# Mutating a minibinder against an Acinetobacter Knr4/Smi1-like domain-containing protein

Target sequence: MTLLKTHIEFRSDNFPPTSEEKEEWDRQIWGHTLAKYLSEELPKYGLNVSDFINEDWGYLIPLADEKFKGIWVGCNHYQEYENGFWVFIDPCRPIIKKGFFKKIDISEQLTFVADILNEILTSNPEIYAQHWWDEKDMKLIGE

Starting binder sequence: QEKRYLLFLLYLMAKSSRKNRPIFRNLLRVIEEYKDEVDKREVAKRIRELIRAGDAEGFKAFIQELFDKYGVEADVDGFDFDELVRIYNSN

All structures and binding outcomes here were computed from modeled complexes, and none was measured.

## 1. F8→L/K40→R

The binder was changed by F8→L/K40→R, and predicted binding was impaired. F8 had rested against target K139 and I141, whereas leucine only grazed target M138 and K139. R40 preserved the salt bridge to target E80, so the smaller side chain at position 8 seemed the likelier cause. The starting design remained the parent.

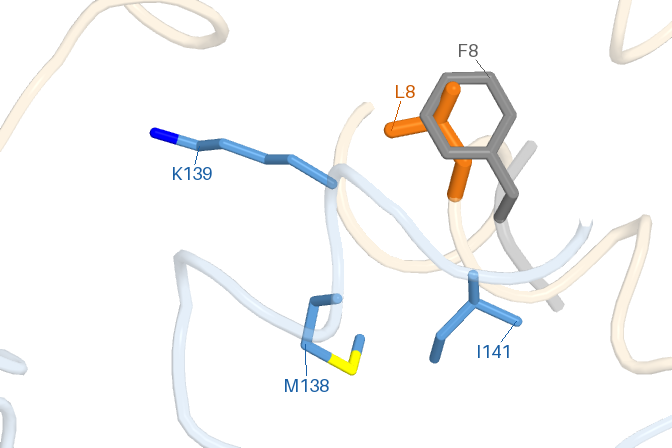
F8→L is shown near target M138, K139 and I141, with the old side chain gray, the new one orange and target residues blue. Only one of the repeated predictions is pictured each time, with dashes for its possible hydrogen bonds; the text goes by what most predictions agree on, which may be fewer bonds.

## 2. K15→H/R52→Q

According to the model, K15→H/R52→Q likely diminished binding. K15 had formed salt bridges with target D90 and E135. Histidine, shorter and mostly uncharged, instead hydrogen-bonded to target H7 and touched F88. Q52 gave up the salt bridge to target E143. Either loss of charge pairing could have mattered, and neither mutation was kept.

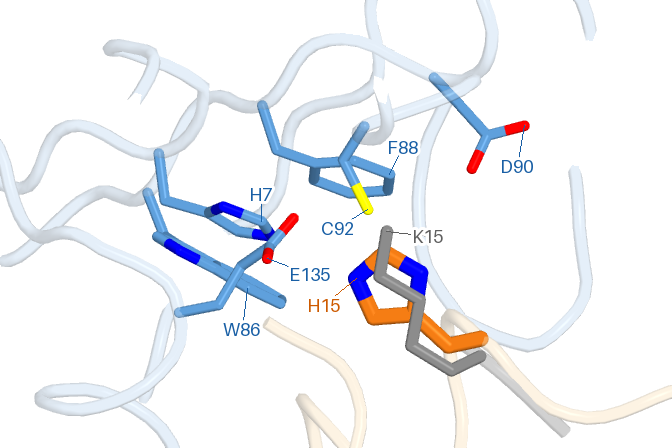
K15→H is shown with target H7, F88, D90 and E135.

## 3. L6→F/R41→E

For this binder, L6→F/R41→E was predicted to help binding. Leucine had packed against target Q79 and E80. Phenylalanine lay against target Y78 and Q79, and its backbone still hydrogen-bonded to E80. Position 41 made no steady target contact with either charge. The broader aromatic surface was a plausible source of the gain, though this pair did not isolate it. The candidate became the parent.

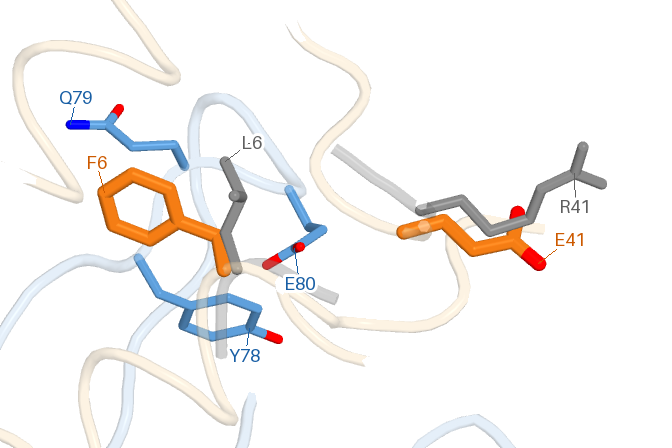
L6→F/R41→E is shown with target Y78, Q79 and E80.

## 4. Y5→F/R48→M

With Y5→F/R48→M, modeled binding dropped sharply, and no reliable pose emerged. In the parent, Y5 had hydrogen-bonded to target E80 and the G142 backbone. R48, in the binder's third helix, had bonded to the backbone of target K139 and I141 and paired with E143. Both replacements removed polar groups, which may have released the hold on the target's C-terminal end. The parent stayed.

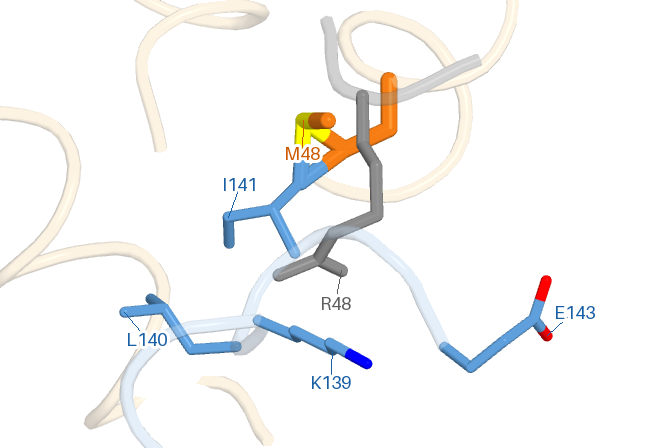
R48→M is shown with target K139, L140, I141 and E143.

## 5. R4→L/R21→Q

After R4→L/R21→Q came a large predicted impairment, and the candidate was dropped. R4, just ahead of the binder's first helix, had paired with target E9 and packed against W133. Leucine touched target Y78 and L140 instead. R21 had bridged to target E55 and D56, while glutamine found no stable partner. The pose moved and binder Y5 lost its hydrogen bonds, suggesting that one or both arginines had helped position the binder.

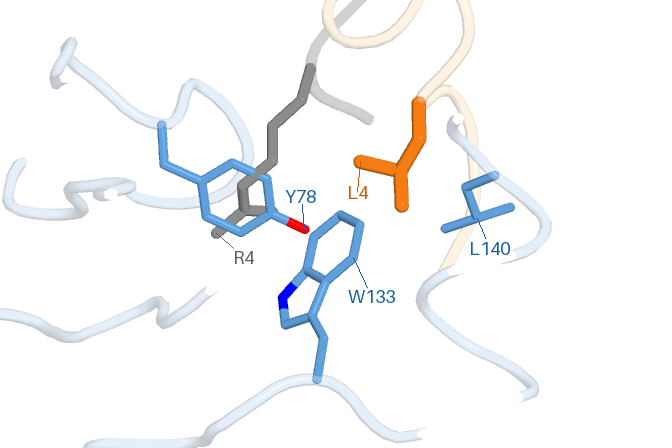
R4→L is shown with target Y78, W133 and L140, with the old binder laid onto the new pose.

## 6. R4→N/R18→E

The model indicated that R4→N/R18→E likely weakened binding greatly. Asparagine exchanged the contacts with target E9 and W133 for a hydrogen bond to Y78. Glutamate at loop position 18 lost the salt bridge to target E55 and may have been repelled by it. The backbone of binder residues 5 to 7 also let go of target E80. The parent was unchanged.

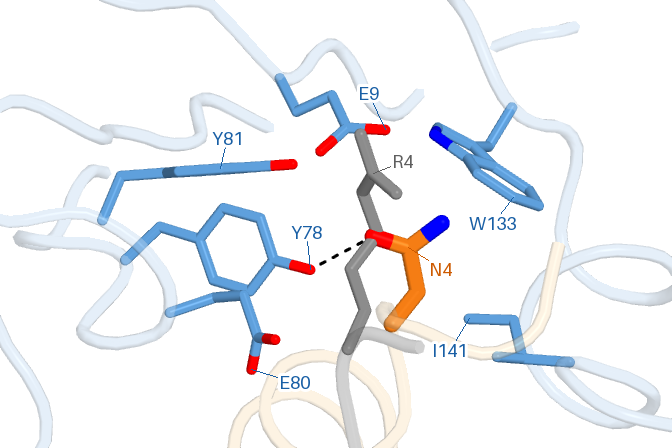
R4→N is shown with target E9, Y78, E80 and W133.

## 7. L10→Q/M13→R

L10→Q/M13→R improved predicted binding. In the binder's first helix, L10 had packed against target N76, Y78 and W86. Glutamine retained the W86 contact and hydrogen-bonded to target N76, Q79 and the backbone of Q28 and H77. M13 had lain against target D56 and W57. Arginine stayed against W57 while reaching the backbone of target R27, Q28 and D56.

These long polar side chains apparently satisfied groups that hydrophobic ones could only cover. Both were carried into the new parent.

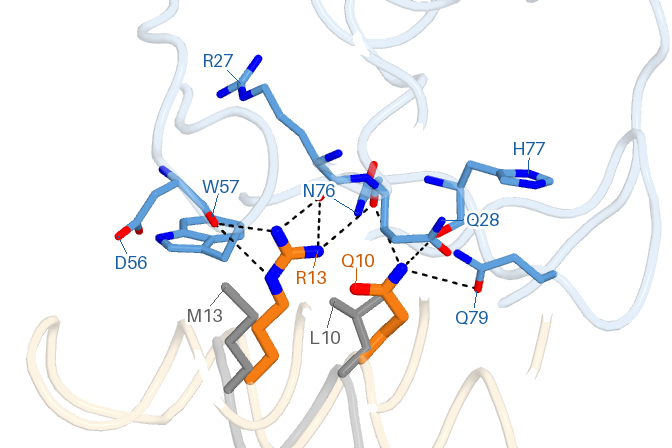
L10→Q/M13→R is shown with target R27, Q28, D56, W57, N76, H77 and Q79.

## 8. R25→D/L28→D

When R25→D/L28→D was tried, computed binding fell steeply. In the binder's second helix, R25 had packed against target R27, and L28 against target Q28. D25 lost contact, and D28 hydrogen-bonded to target Q79 instead. Binder Q10 and R13 also lost their bonds to the target Q28 backbone. Short, charged aspartates probably covered this loop poorly, and both were discarded.

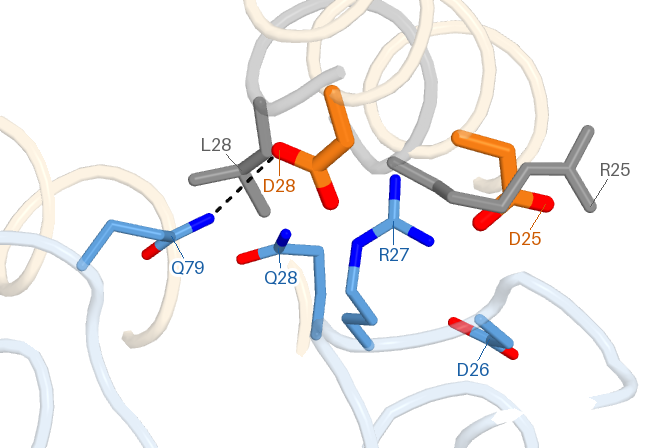
R25→D/L28→D is shown with target D26, R27, Q28 and Q79.

## 9. A14→V/L50→F

The next change, A14→V/L50→F, enhanced predicted binding. Valine touched the same target aromatics as alanine, namely W57, W86 and F88, and its extra methyl groups may have filled that patch more snugly. Position 50 had no steady target contact before or after, although an effect within the binder's fold remained possible. This candidate took over as parent.

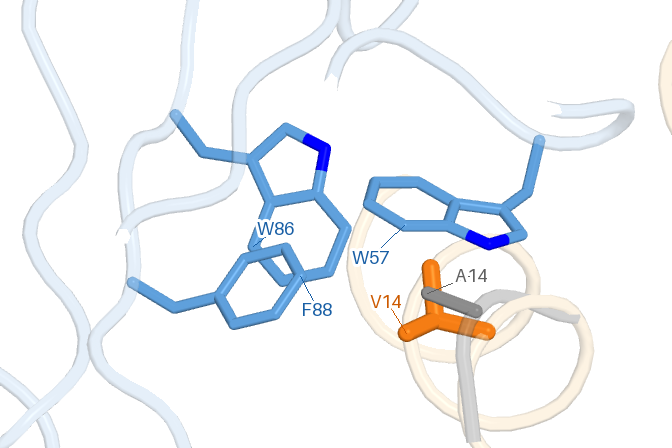
A14→V is shown with target W57, W86 and F88.

## 10. K3→P/F6→L

By the model's account, K3→P/F6→L likely reduced binding. K3 had only brushed target E80 and G142, and proline packed against G142. L6 kept phenylalanine's contacts with target Q79 and E80, but binder R4 lost target W133 and binder R18 lost its bridge to target E55. The result fit a preference for a ring at position 6, though proline's rigidity could also have contributed. The parent was retained.

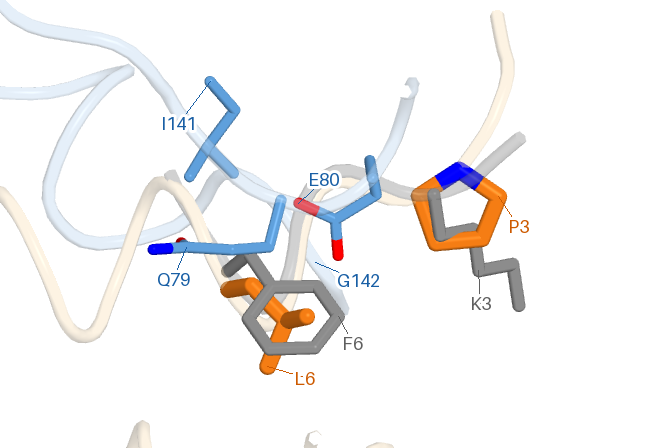
K3→P/F6→L is shown with target Q79, E80, I141 and G142.

## 11. F6→L/R13→F

F6→L/R13→F was predicted to hinder binding severely. L6 again preserved the local contacts. F13 packed against target I29 and W57 but could not replace arginine's hydrogen bonds to the backbone of target R27, Q28 and D56. Because the previous candidate also carried L6 and suffered less, the loss of these bonds probably added to the damage. Neither mutation went forward.

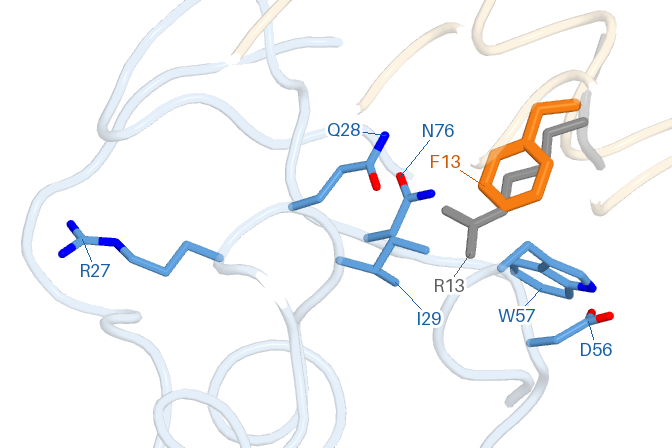
R13→F is shown with target R27, Q28, I29, D56 and W57.

## 12. L28→Y/K40→E

On trying L28→Y/K40→E, modeled binding dropped far below the parent's. Tyrosine kept leucine's contact with target Q28 and added packing and a hydrogen bond at target Q79, although binder Q10 lost its own bond to that residue. E40 broke the salt bridge to target E80. Charge reversal, crowding by tyrosine or both could have been responsible, and the pair was set aside.

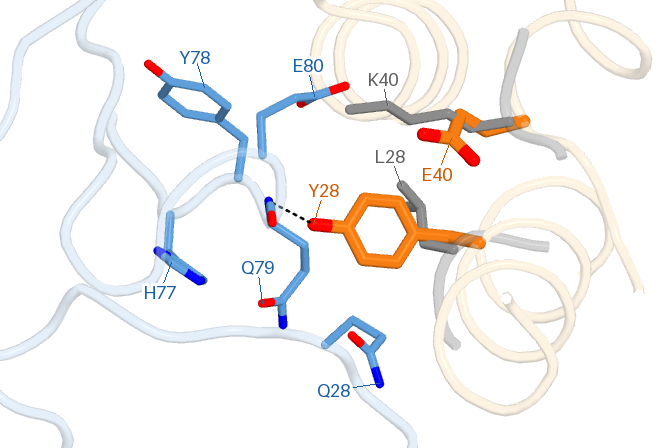
L28→Y/K40→E is shown with target Q28, Q79 and E80.

## 13. R4→K/L7→A

The binder received R4→K/L7→A, and a large predicted impairment followed. Lysine still paired with target E9 and touched W133 and I141, but lost arginine's hydrogen bond to target Y81. Alanine remained near target Y78, W86 and M138, without leucine's E9 contact or backbone bond to E80. It may have underfilled this hydrophobic site, or charge alone may have been insufficient at position 4. The parent stood.

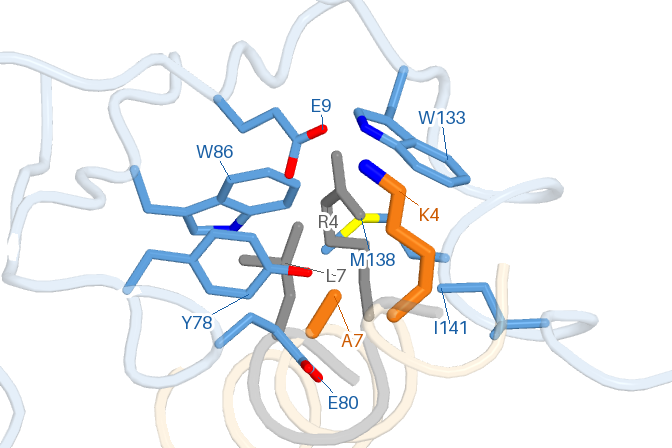
R4→K/L7→A is shown with target E9, Y78, E80, W86, W133 and M138.

## 14. E2→R/R25→L

The model suggested that E2→R/R25→L likely had no real effect on binding. E2 had scarcely reached target Y81, while arginine hydrogen-bonded to target H131 and packed against W133. L25 covered target R27 and Q28 as arginine had, suggesting that packing mattered more than positive charge there. The added contacts brought no net benefit, so the parent was kept.

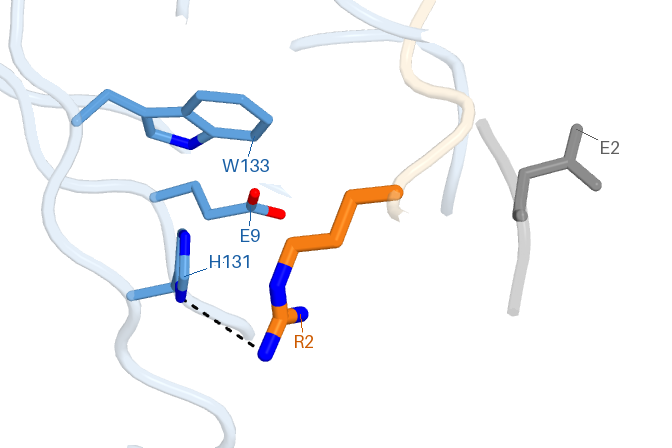
E2→R is shown with target E9, H131 and W133, with the old binder laid onto the new pose.

## 15. L28→A/R52→F

For this binder, L28→A/R52→F greatly hindered predicted binding. Alanine made only glancing contact with target Q28, which leucine had covered, and F52 lost the salt bridge to target E143. The pose shifted, with binder K3 taking over target E9 from binder R4. Weakened holds on separate parts of the target may have let the binder slide. The candidate was not adopted.

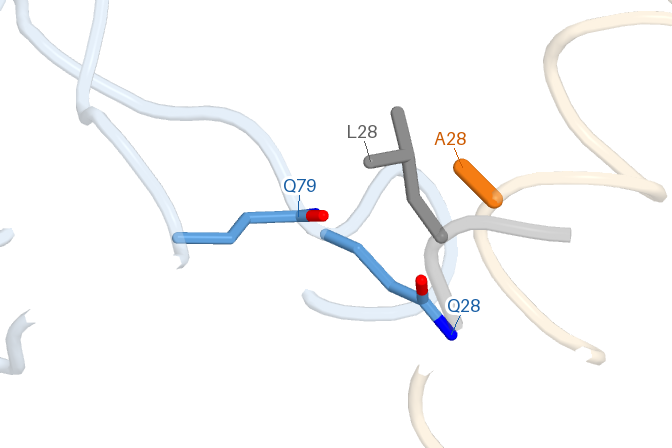
L28→A is shown with target Q28 and Q79.

## 16. E2→D/Y11→R

With E2→D/Y11→R, computed binding fell drastically, and the model could not place the binder with confidence. Y11 had hydrogen-bonded to target E135 and packed against E135, M138 and K139. Arginine removed that ring and introduced a positive charge where target K139 had been close by. Since E2 was marginal and had tolerated arginine, position 11 was the likelier cause. The parent remained.

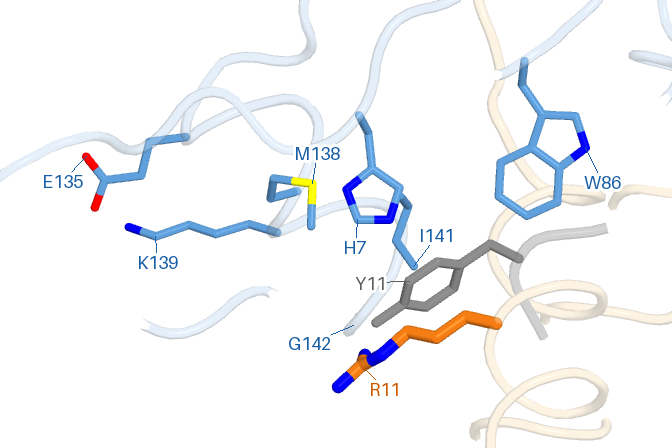
Y11→R is shown with target H7, W86, E135, M138 and K139.

## The final design

Candidate 9 was the best overall, carrying L6→F/L10→Q/M13→R/A14→V/R41→E/L50→F. It was predicted to bind far better than the starting design, with a confidently modeled interface.

Final binder sequence: QEKRYFLFLQYLRVKSSRKNRPIFRNLLRVIEEYKDEVDKEEVAKRIREFIRAGDAEGFKAFIQELFDKYGVEADVDGFDFDELVRIYNSN

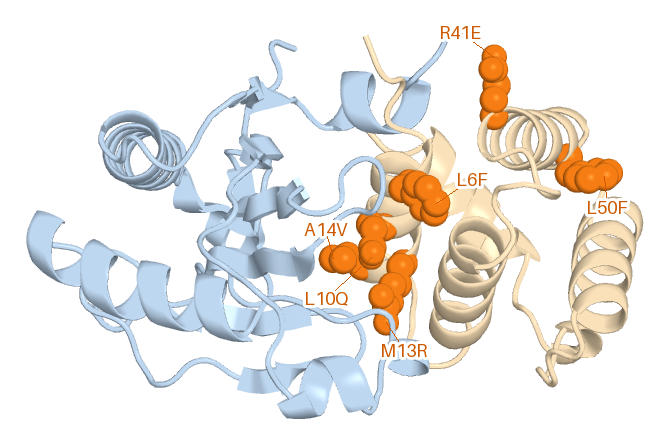
The whole final complex is shown with the target pale blue, the binder pale orange and side chains that differ from the start as orange spheres.

## What this target wants

Mutations always came in pairs, so preferences at single positions are inferences. The predictions favor an interface carried by the binder's first helix, with the backbone of residues 5 to 7 bonded to target E80. They favor aromatic side chains at binder positions 6, 8 and 11, leucine at 7 against target Y78, W86 and M138, and valine at 14 against target W57, W86 and F88. Positions 10 and 13 appear to suit long hydrogen-bonding side chains, glutamine and arginine, that reach the target's backbone.

Around this core, the predictions favor positive binder residues facing target acids: R4 with E9, K15 with D90 and E135, R18 and R21 with the E55–D56 patch, K40 with E80, and R48 and R52 with E143. In the second helix, leucine at 28 fared better than aspartate, tyrosine or alanine, while position 25 tolerated leucine.

The models argue against removing or reversing those charges, shrinking the hydrophobic side chains, or giving up the hydrogen-bonding groups of Y5, Y11 and R13. Even swaps between lysine and arginine at positions 4 and 40 belonged to candidates with weaker predicted binding, so a preserved salt bridge was no guarantee.